# An antibody Fv against an HTH-like domain

The target is an HTH-like (helix-turn-helix-like) domain-containing protein from Alphaproteobacteria, and the sequence here may be just one domain of it. The site is mostly helical, with some loop residues, and mixes lysines and arginines with nonpolar patches. All structures and binding outcomes here are computed from modelled interfaces, not measured.

Target sequence: MAFEALVLGLRELHSEAPKGEKVTAIHLFGIRYSAELSTFTMSDLSKIAENAGLSPKYGTEIRKMVRLSRYVEEKIK

Starting Fv: VH: QVQLKQSGAELMKPGASVKISCKATGYTYIPDAIEWVKQRPGHGLEWIGEILLIINDGNYNEKFKGKATLTADTSSNTAYMQLSSLTSEDSAVYYCARGYVDEDDPESLIDMLFWGQGTSVTVSS VL: DIQLTQSPASLSASVGETVTITCRASGNIMDFLAWYQQKQGKSPQLLVYNANNLADGVPSRFSGSGSGTQYSLKINSLQPEDFGNYYCQHDFSDPWTFGGGTKLELK

The predicted pose of the binder on its target:
Amino acid sequence: MAFEALVLGLRELHSEAPKGEKVTAIHLFGIRYSAELSTFTMSDLSKIAENAGLSPKYGTEIRKMVRLSRYVEEKIK
Amino acid sequence: QVQLKQSGAELMKPGASVKISCKATGYTYIPDAIEWVKQRPGHGLEWIGEILLIINDGNYNEKFKGKATLTADTSSNTAYMQLSSLTSEDSAVYYCARGYVDEDDPESLIDMLFWGQGTSVTVSS
Amino acid sequence: DIQLTQSPASLSASVGETVTITCRASGNIMDFLAWYQQKQGKSPQLLVYNANNLADGVPSRFSGSGSGTQYSLKINSLQPEDFGNYYCQHDFSDPWTFGGGTKLELK
């Protein structure tokens, strides 16, 4: 999946999330796209967040979710 | 009210192992990570690694692999750090720390905002 | 590994002075820089996160700045409670590292 497709995926999940779930949507993004995201550097993850209109710091949360995805998956897609 | 309560000071013999705890109360966000930091006088601060409280999976500074083992007990919201094969170099104060995020504020993410009181480990010569 | 070079290592100043502590990263850390204060015998306390965001409850005389590889902590109009140790830290990449520290002493 290309970088731009990941940016759009994150932007869509975040913009559609209800108030009180905005960070949760970022975490869901990391779980949902973990296979594609697992090959990206920390710098790339930070750029994905930034290009989606978010703090580049959320790259660290995305990486935590990629790590967590080894143990969990989405119940509902 | 977020608090991190660490176990008490330890006086240890060389070659032994010690396990220190960090009990988290209050909630900051999910997933919750506990960071571990070493401080020796004159050597500043060193990041040891982090543990995700939800799962028993640690991420380590390479310098501490083989020395430190990070675990968690999700039911008690407690992180643990075990130090093995103790030497005088392991004599230090060890801190745990916890992050914070406001669910709706993209600039609010902080990795180490709340700190435990520290646990002093002294390895006798 | 990204190394943080903090300067000066020690600094003597009087109450009311303005001081600046610097932190240089060996590579771009994209503003993933924090500043901590530590008083003798106490845990570190966060002052600044993400280079320029003041933590809750920190007096406005503290400010952080910088980008890329060069960052600074400025303390305007020093108060008696500001003397102690200061550390920069990055959380951009594994391993997270700290600067060597700056001891701020009353002249």
């Amino acid at each position: 999946m290309a970088f731009e497709a990941l940016v759009l995926g994150l932007r869509e999940l975040h913009s559609e999330a209800p108030k009180g779930e905005k960070v949760t949507a970022i975490h869901l993004f990391g779980i949902r796209y973990s296979a594609e995201l697992s090959t990206f550097t920390m710098s790339d993850l930070s750029k994905i967040a930034e290009n989606a209109g978010l703090s580049p710091k959320y790259g660290t949360e995305i990486r935590k979710m990629v790590r967590l995805s080894r143990y969990v998956e989405e119940k509902i897609k | 009210q977020v608090q991190l309560k660490q176990s008490g000071a330890e006086l240890m013999k060389p070659g032994a192992s010690v396990k220190i705890s960090c009990k988290a109360t209050g909630y900051t966000y999910i997933p919750d990570a506990i960071e571990w930091v070493k401080q020796r006088p004159g050597h500043g601060l060193e990041w040891i690694g982090e543990i995700l409280l939800i799962i028993n999976d640690g991420n380590y500074n390479e310098k501490f692999k083989g020395k430190a083992t990070l675990t968690a007990d999700t039911s008690s919201n407690t992180a643990y750090m075990q130090l093995s094969s103790l030497t005088s170099e392991d004599s230090a104060v060890y801190y745990c720390a916890r992050g914070y995020v406001d669910e709706d504020d993209p600039e609010s993410l902080i990795d180490m905002l709340f700190w435990g009181q520290g646990t002093s480990v002294t390895v006798s010569s | 590994d990204i190394q943080l070079t903090q300067s000066p290592a020690s600094l003597s100043a009087s109450v009311g002075e303005t001081v600046t502590i610097t932190c240089r990263a060996s590579g771009n850390i994209m503003d993933f820089l924090a500043w901590y204060q530590q008083k003798q015998g106490k845990s570190p306390q966060l002052l600044v996160y993400n280079a320029n965001n003041l933590a809750d409850g920190v007096p406005s005389r503290f400010s952080g700045s910088g980008s890329g590889t060069q960052y600074s902590l400025k303390i305007n109009s020093l108060q008696p409670e500001d003397f102690g140790n200061y550390y920069c830290q990055h959380d951009f990449s594994d391993p997270w590292t700290f600067g060597g520290g700056t001891k701020l002493e009353l002249k």

HC and LC denote the binder's heavy and light chains, each numbered sequentially rather than by an antibody scheme. Each mutant is compared with the parent sequence, the best design so far. Mutants carry several edits at once, so explanations are inferences.

## The central helix and its flanks

The first mutant combines HC p.Leu109Ser and LC p.Phe32Glu. HC Leu109 rests against target Lys57, Tyr58 and Glu61, and LC Phe32 against target Pro56 and Lys57. Think of this pair as a predicted downgrade to binding. The serine only grazes Lys57, while the glutamate keeps Pro56 and hydrogen-bonds to target Ser46. That bond probably cannot repay the lost nonpolar packing.

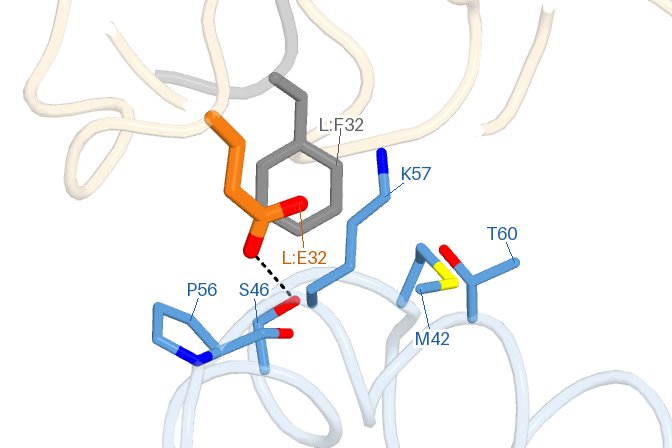
LC p.Phe32Glu near target Ser46, Pro56 and Lys57, with the old side chain gray, the new one orange and target residues blue. Throughout, dashed lines are the polar contacts of just the one model drawn; the description keeps to bonds found in a majority of the models.

Next come HC p.Ile55Tyr and HC p.Glu107Phe. The isoleucine packs against target Leu68 and Tyr71, and the glutamate brushes target Ser55. Predicted status: affinity diminished versus the parent sequence. Neither new ring finds a lasting contact, and HC Leu52 loses target Arg67. Tyrosine may be too bulky for the isoleucine's place.

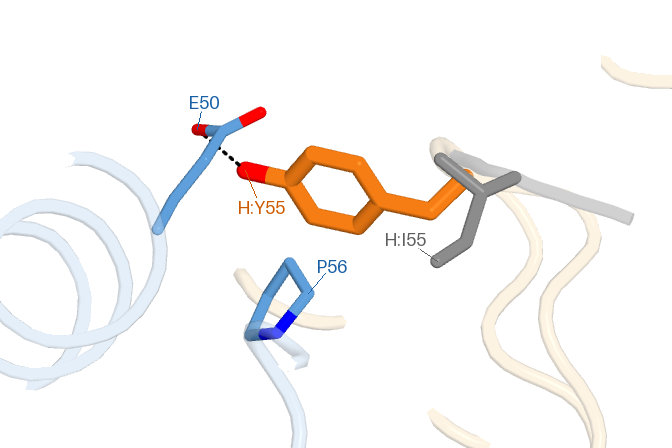
HC p.Ile55Tyr with target Glu50 and Pro56, the old binder laid onto the new pose.

HC p.Pro31Leu, HC p.Leu52Phe and HC p.Leu109Ile arrive together. The proline touches target His27 and Met65, Leu52 touches target Arg67, and Leu109 covers target Lys57, Tyr58 and Glu61. These edits likely make a tighter binder than the parent sequence, and all are carried forward. HC Leu31 adds target Leu68, HC Phe52 lies against target Lys64, and HC Ile109 keeps the same partners. Fuller nonpolar coverage plausibly helps, since even a lysine offers a hydrocarbon stem to pack against.

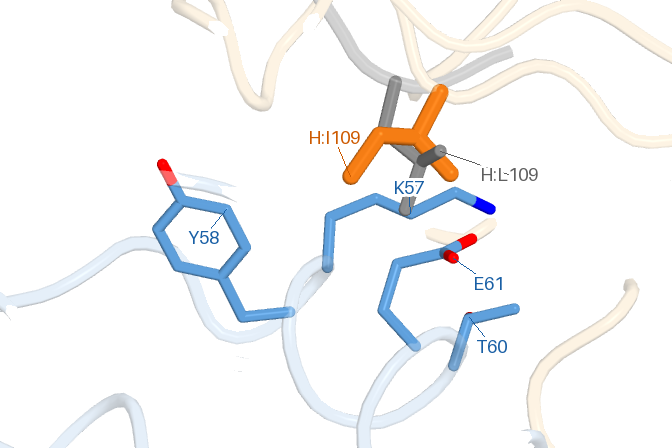
HC p.Leu109Ile beside target Lys57, Tyr58, Thr60 and Glu61.

The next mutant carries HC p.Leu31Ile, LC p.Phe32Gln and LC p.Asp94Arg. The leucine contacts target His27, Met65 and Leu68; the phenylalanine, target Met42, Pro56 and Lys57; and the aspartate forms salt bridges with target Arg63 and Arg67. Think of this set as a large predicted downgrade. The isoleucine keeps only Met65, the glutamine touches Lys57 and bonds to the Pro56 backbone, and the arginine merely skims target Thr60. Reversing a charge beside target arginines probably compounds the thinner packing.

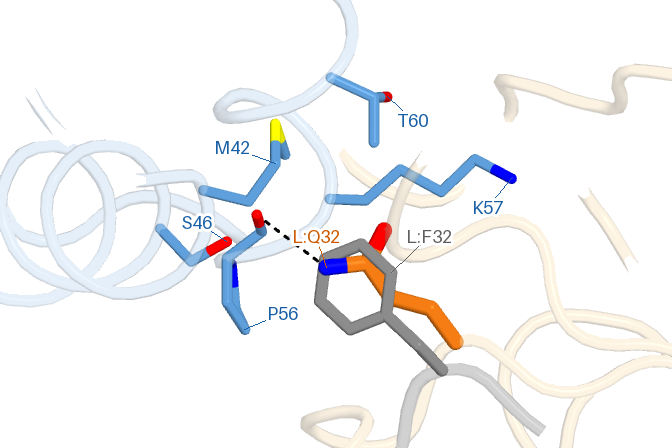
LC p.Phe32Gln among target Met42, Ser46, Pro56, Lys57 and Thr60.

## The target's Lys19 loop and neighboring helices

HC p.Ile55Met replaces the contact with target Leu68 and Tyr71, while HC p.Asp104Leu replaces an aspartate that touches target Lys19 and hydrogen-bonds to the target Gly20 backbone. Status of the pair: predicted affinity diminished. Methionine keeps both partners, but leucine hardly reaches Gly20. Its inability to accept a side-chain hydrogen bond is a likely cost.

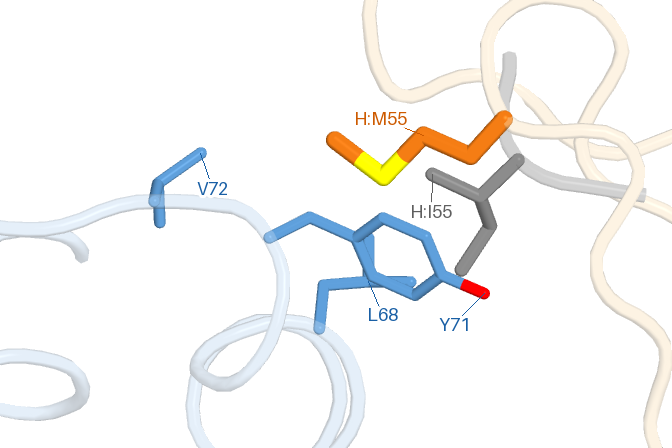
HC p.Ile55Met next to target Leu68, Tyr71 and Val72.

HC p.Val101Gly and HC p.Pro106Leu both fall in the third HC binding loop, where the valine meets target Val23 and the proline meets target Ser55 and Tyr58. They likely make a looser binder. Glycine has no steady contact, and leucine retains only Tyr58. Although HC Asp104 gains backbone bonds, the loop loses packing and may become more flexible.

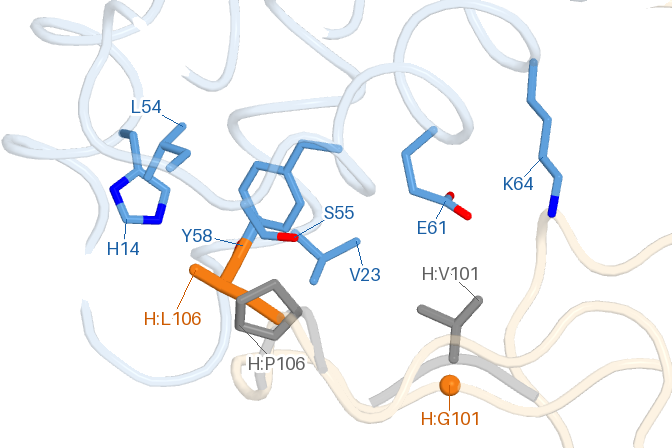
HC p.Pro106Leu and HC p.Val101Gly with target residues including Val23, Ser55 and Tyr58.

The following mutant pairs HC p.Asn56Ser with HC p.Asp111Thr. The asparagine has no steady target partner, whereas the aspartate forms a salt bridge with target Lys57. Think of these as a predicted upgrade, and both join the parent sequence. The serine makes no steady contact either, and the threonine just brushes target Thr60. Elsewhere, HC Leu31 gains target Lys64 and HC Phe52 gains target Leu68. Packing may settle better, with LC Asp91 available to pair with Lys57, but the edited residues' own contacts do not explain the gain.

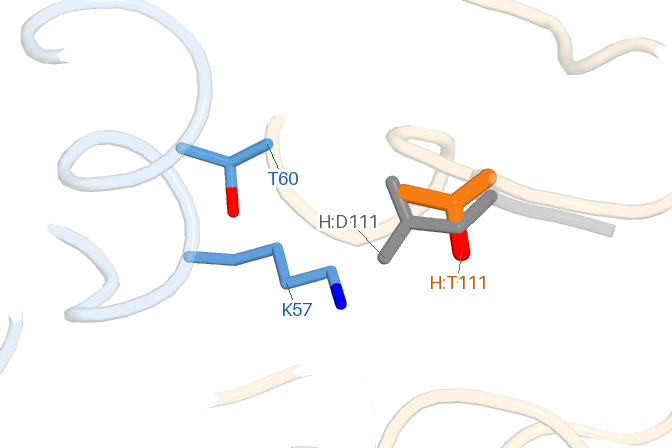
HC p.Asp111Thr near target Lys57 and Thr60.

HC p.Val101Thr alters the contact with target Val23, and LC p.Asp94Pro alters the salt bridge to target Arg63. Predicted status: affinity diminished relative to the parent sequence. Both new residues pack against the same partners. Proline cannot complement arginine's charge, however, so the missing salt bridge is the likelier cause.

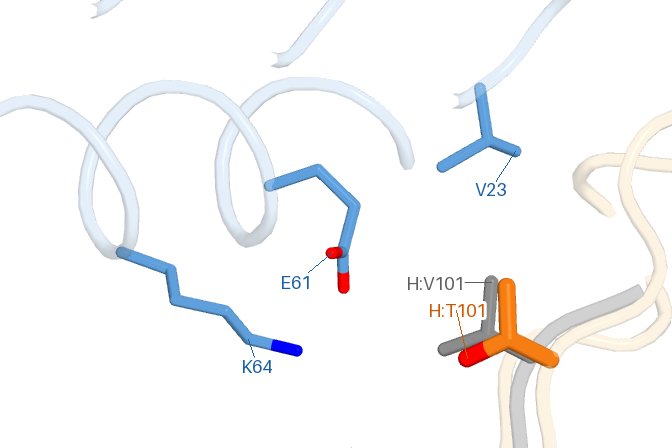
HC p.Val101Thr with target Val23, Glu61 and Lys64.

## The basic face around target Arg63 and Lys64

HC p.Asp57Met, HC p.Ile109Arg and LC p.Asp94Tyr are tried together. HC Asp57 hydrogen-bonds to target Tyr71, HC Ile109 spans target Lys57, Tyr58, Thr60 and Glu61, and LC Asp94 pairs with target Arg63. The set likely makes a far looser binder. The modelled complex is too uncertain for new contacts to be read. Removing acids and adding an arginine may simply be a poor match for this basic surface.

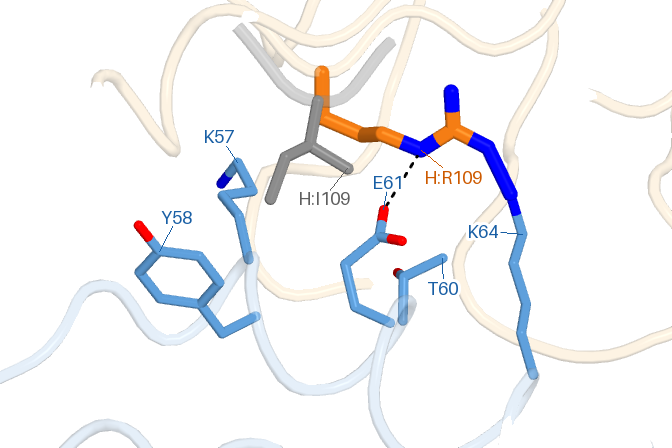
HC p.Ile109Arg with target Lys57, Tyr58, Thr60, Glu61 and Lys64.

Next are HC p.Ala33Leu, at a position with no steady target contact, and HC p.Val101His, at the contact with target Val23. Think of this pair as an expected upgrade to binding; both edits are kept. The leucine reaches target Lys64, which HC Leu31 relinquishes, and the histidine still packs against Val23. The larger side chains may fill the interface more completely, though their shares cannot be separated.

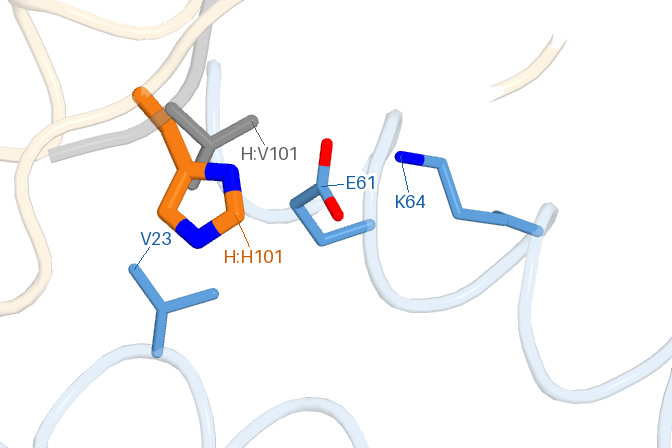
HC p.Val101His near target Val23, Glu61 and Lys64.

HC p.Asp104Asn and LC p.Asp94Pro each replace an acid, the first touching target Lys19 and the Gly20 backbone, the second paired with target Arg63. Status of these edits: computed affinity diminished. Asparagine preserves both contacts, while proline scarcely meets Arg63. The lost salt bridge is a plausible cause, although neutralizing a charge beside Lys19 could also matter.

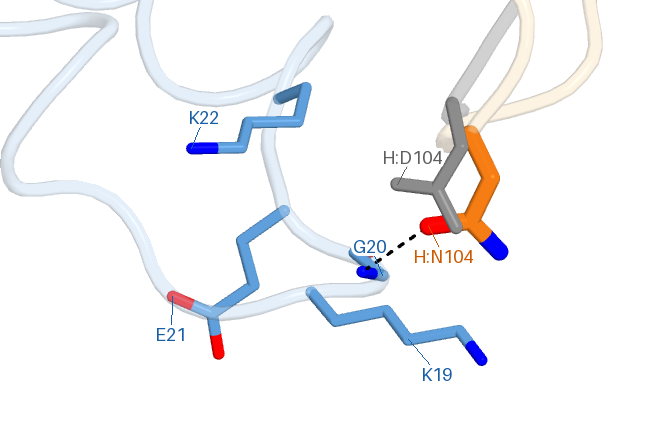
HC p.Asp104Asn beside target Lys19, Gly20, Glu21 and Lys22.

HC p.Phe52Leu, HC p.Asp57Glu and HC p.Asn59Phe share the second HC binding loop. The phenylalanine covers target Lys64, Arg67 and Leu68. The aspartate pairs with target Arg70 and both bonds to and packs against target Tyr71, while the asparagine touches Arg67. The edits likely make a looser binder. Leucine loses Arg67, glutamate keeps the polar links but not the Tyr71 packing, and the new phenylalanine lies on Arg67. Shape seems to matter here even when charge is conserved.

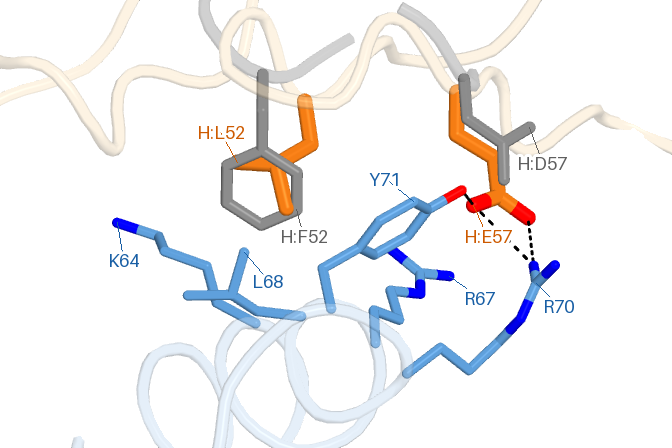
HC p.Asp57Glu and HC p.Phe52Leu along target Lys64, Arg67, Leu68, Arg70 and Tyr71.

With HC p.Asp32Pro and LC p.Asp94Tyr, the outgoing residues are one that grazes target Lys64 and one that forms the salt bridge to target Arg63. Think of this mutant as a predicted downgrade. Proline makes no steady contact, and tyrosine packs against Arg63. As with proline at LC position 94, touching the arginine seems a poor substitute for balancing its charge.

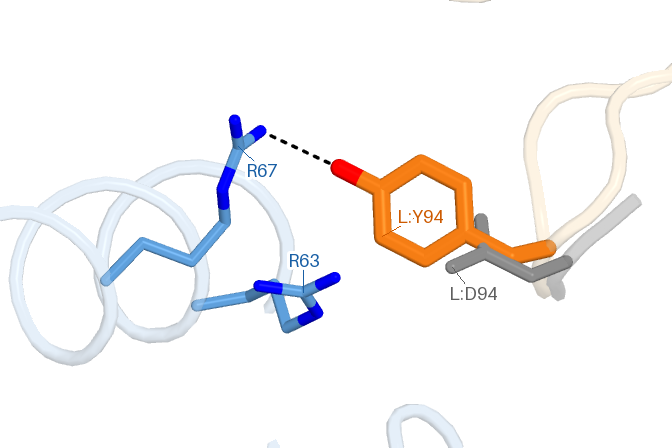
LC p.Asp94Tyr near target Arg63 and Arg67.

## Side-chain packing and backbone contacts

Another mutant combines HC p.Gly58Pro, HC p.Ile109Leu and LC p.Phe32Leu. The glycine brushes target Arg67, the isoleucine spans target Lys57, Tyr58, Thr60 and Glu61, and the phenylalanine covers target Met42, Pro56 and Lys57. Predicted status: affinity diminished versus the parent sequence. Proline still only brushes Arg67, HC Leu109 loses Thr60, and LC Leu32 loses Met42. Nearby, HC Asp57 leaves target Tyr71 and gains Arg67. Reduced packing probably contributes, and proline may also distort its loop.

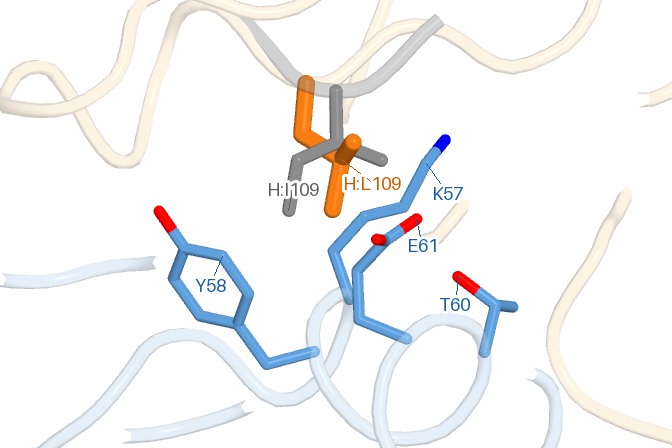
HC p.Ile109Leu against target Lys57, Tyr58, Thr60 and Glu61.

HC p.Ile55Val shortens the residue on target Leu68 and Tyr71. It comes with HC p.Glu103Ile, replacing a glutamate that touches target Gly20 and Val23 and hydrogen-bonds to the backbone of target Lys22, Val23 and Thr24, plus the Thr24 side chain. Together they likely make a much looser binder. Valine keeps only Tyr71, and the new isoleucine loses the hydrogen bonds, just skimming Gly20 and Val23. Exposed backbone NH groups at a helix start suit a carboxylate, so losing that arrangement is probably the main cost.

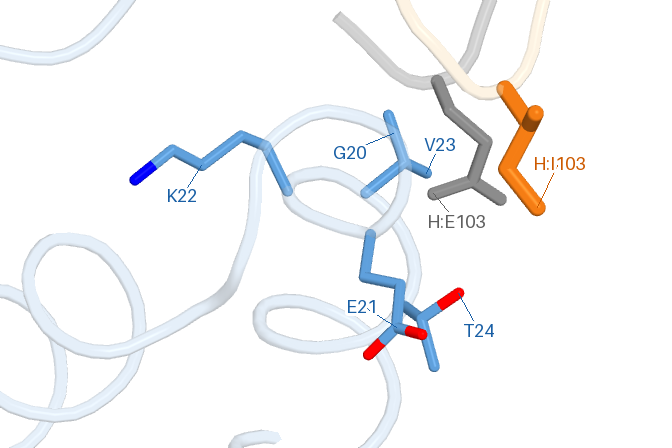
HC p.Glu103Ile at target Gly20, Glu21, Lys22, Val23 and Thr24.

HC p.Asp104Val changes the contact with target Lys19 and Gly20, and LC p.Phe32Glu changes the ring over target Met42, Pro56 and Lys57. Think of the pair as a large predicted downgrade. Valine only grazes Gly20, while glutamate bonds to target Ser46 and keeps Pro56 and Lys57 but loses Met42. Each position appears to receive the wrong chemistry: nonpolar at a polar loop, and charged on a largely nonpolar patch.

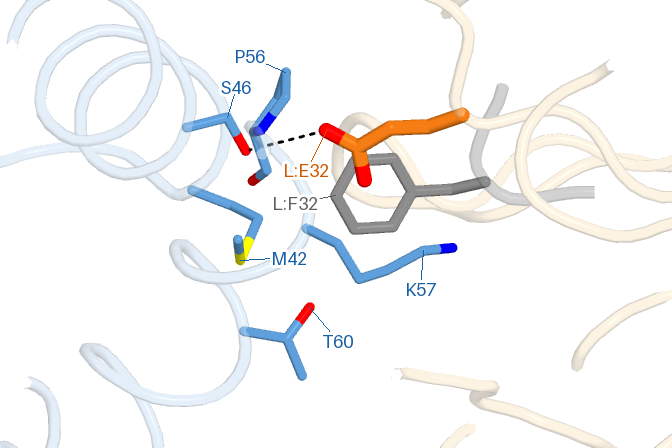
LC p.Phe32Glu among target Met42, Ser46, Pro56, Lys57 and Thr60.

HC p.Leu31Ser and HC p.Leu33Met replace leucines resting on target Met65 and Lys64, respectively. Status of this pair: predicted affinity roughly retained, and the parent sequence stays unchanged. Serine gives up Met65 but makes a backbone-mediated hydrogen bond with Lys64, while methionine preserves the packing on that lysine. The gains and losses may simply balance.

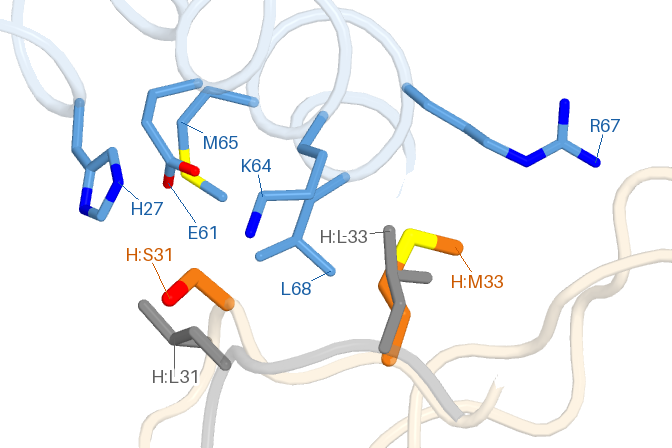
HC p.Leu31Ser and HC p.Leu33Met with target residues including His27, Lys64, Met65 and Leu68.

## The whole interface

The best design carries HC p.Pro31Leu, p.Ala33Leu, p.Leu52Phe, p.Asn56Ser, p.Val101His, p.Leu109Ile and p.Asp111Thr, with the LC unchanged. It is predicted to bind far better than the starting Fv, and its interface is modelled with confidence.

Final Fv: VH: QVQLKQSGAELMKPGASVKISCKATGYTYILDLIEWVKQRPGHGLEWIGEIFLIISDGNYNEKFKGKATLTADTSSNTAYMQLSSLTSEDSAVYYCARGYHDEDDPESIITMLFWGQGTSVTVSS VL: DIQLTQSPASLSASVGETVTITCRASGNIMDFLAWYQQKQGKSPQLLVYNANNLADGVPSRFSGSGSGTQYSLKINSLQPEDFGNYYCQHDFSDPWTFGGGTKLELK

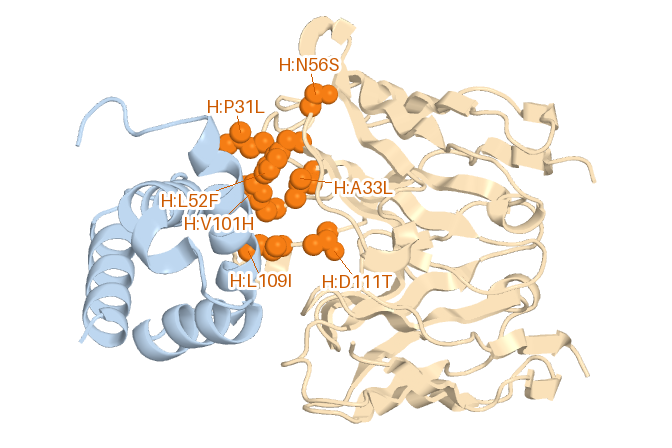
The final complex, with the target pale blue, the binder pale orange and side chains that differ from the start as orange spheres.

Against this target, the predictions favor acids at particular polar sites: HC Glu103 at the backbone of target Lys22 to Thr24, HC Asp104 by target Lys19 and Gly20, and LC Asp94 at target Arg63. HC Glu50, HC Asp57 and LC Asp91 supply further salt bridges, though not every bridge is needed, as HC p.Asp111Thr suggests.

Between these sites, they favor well-fitted packing: HC Ile109 across target Lys57 to Glu61, LC Phe32 over target Met42 and Pro56, HC Phe52 and Leu33 at target Lys64, HC Ile55 on target Leu68 and Tyr71, and HC His101 against target Val23. HC positions 31 and 33 appear to allow some variation.

The predictions argue against removing the acids at HC 103, HC 104 or LC 94, adding arginine opposite this basic face, putting polar residues at HC 109 or LC 32, or reshaping HC Ile55. Because no edit is tested alone, patterns that recur across mutants deserve the most weight.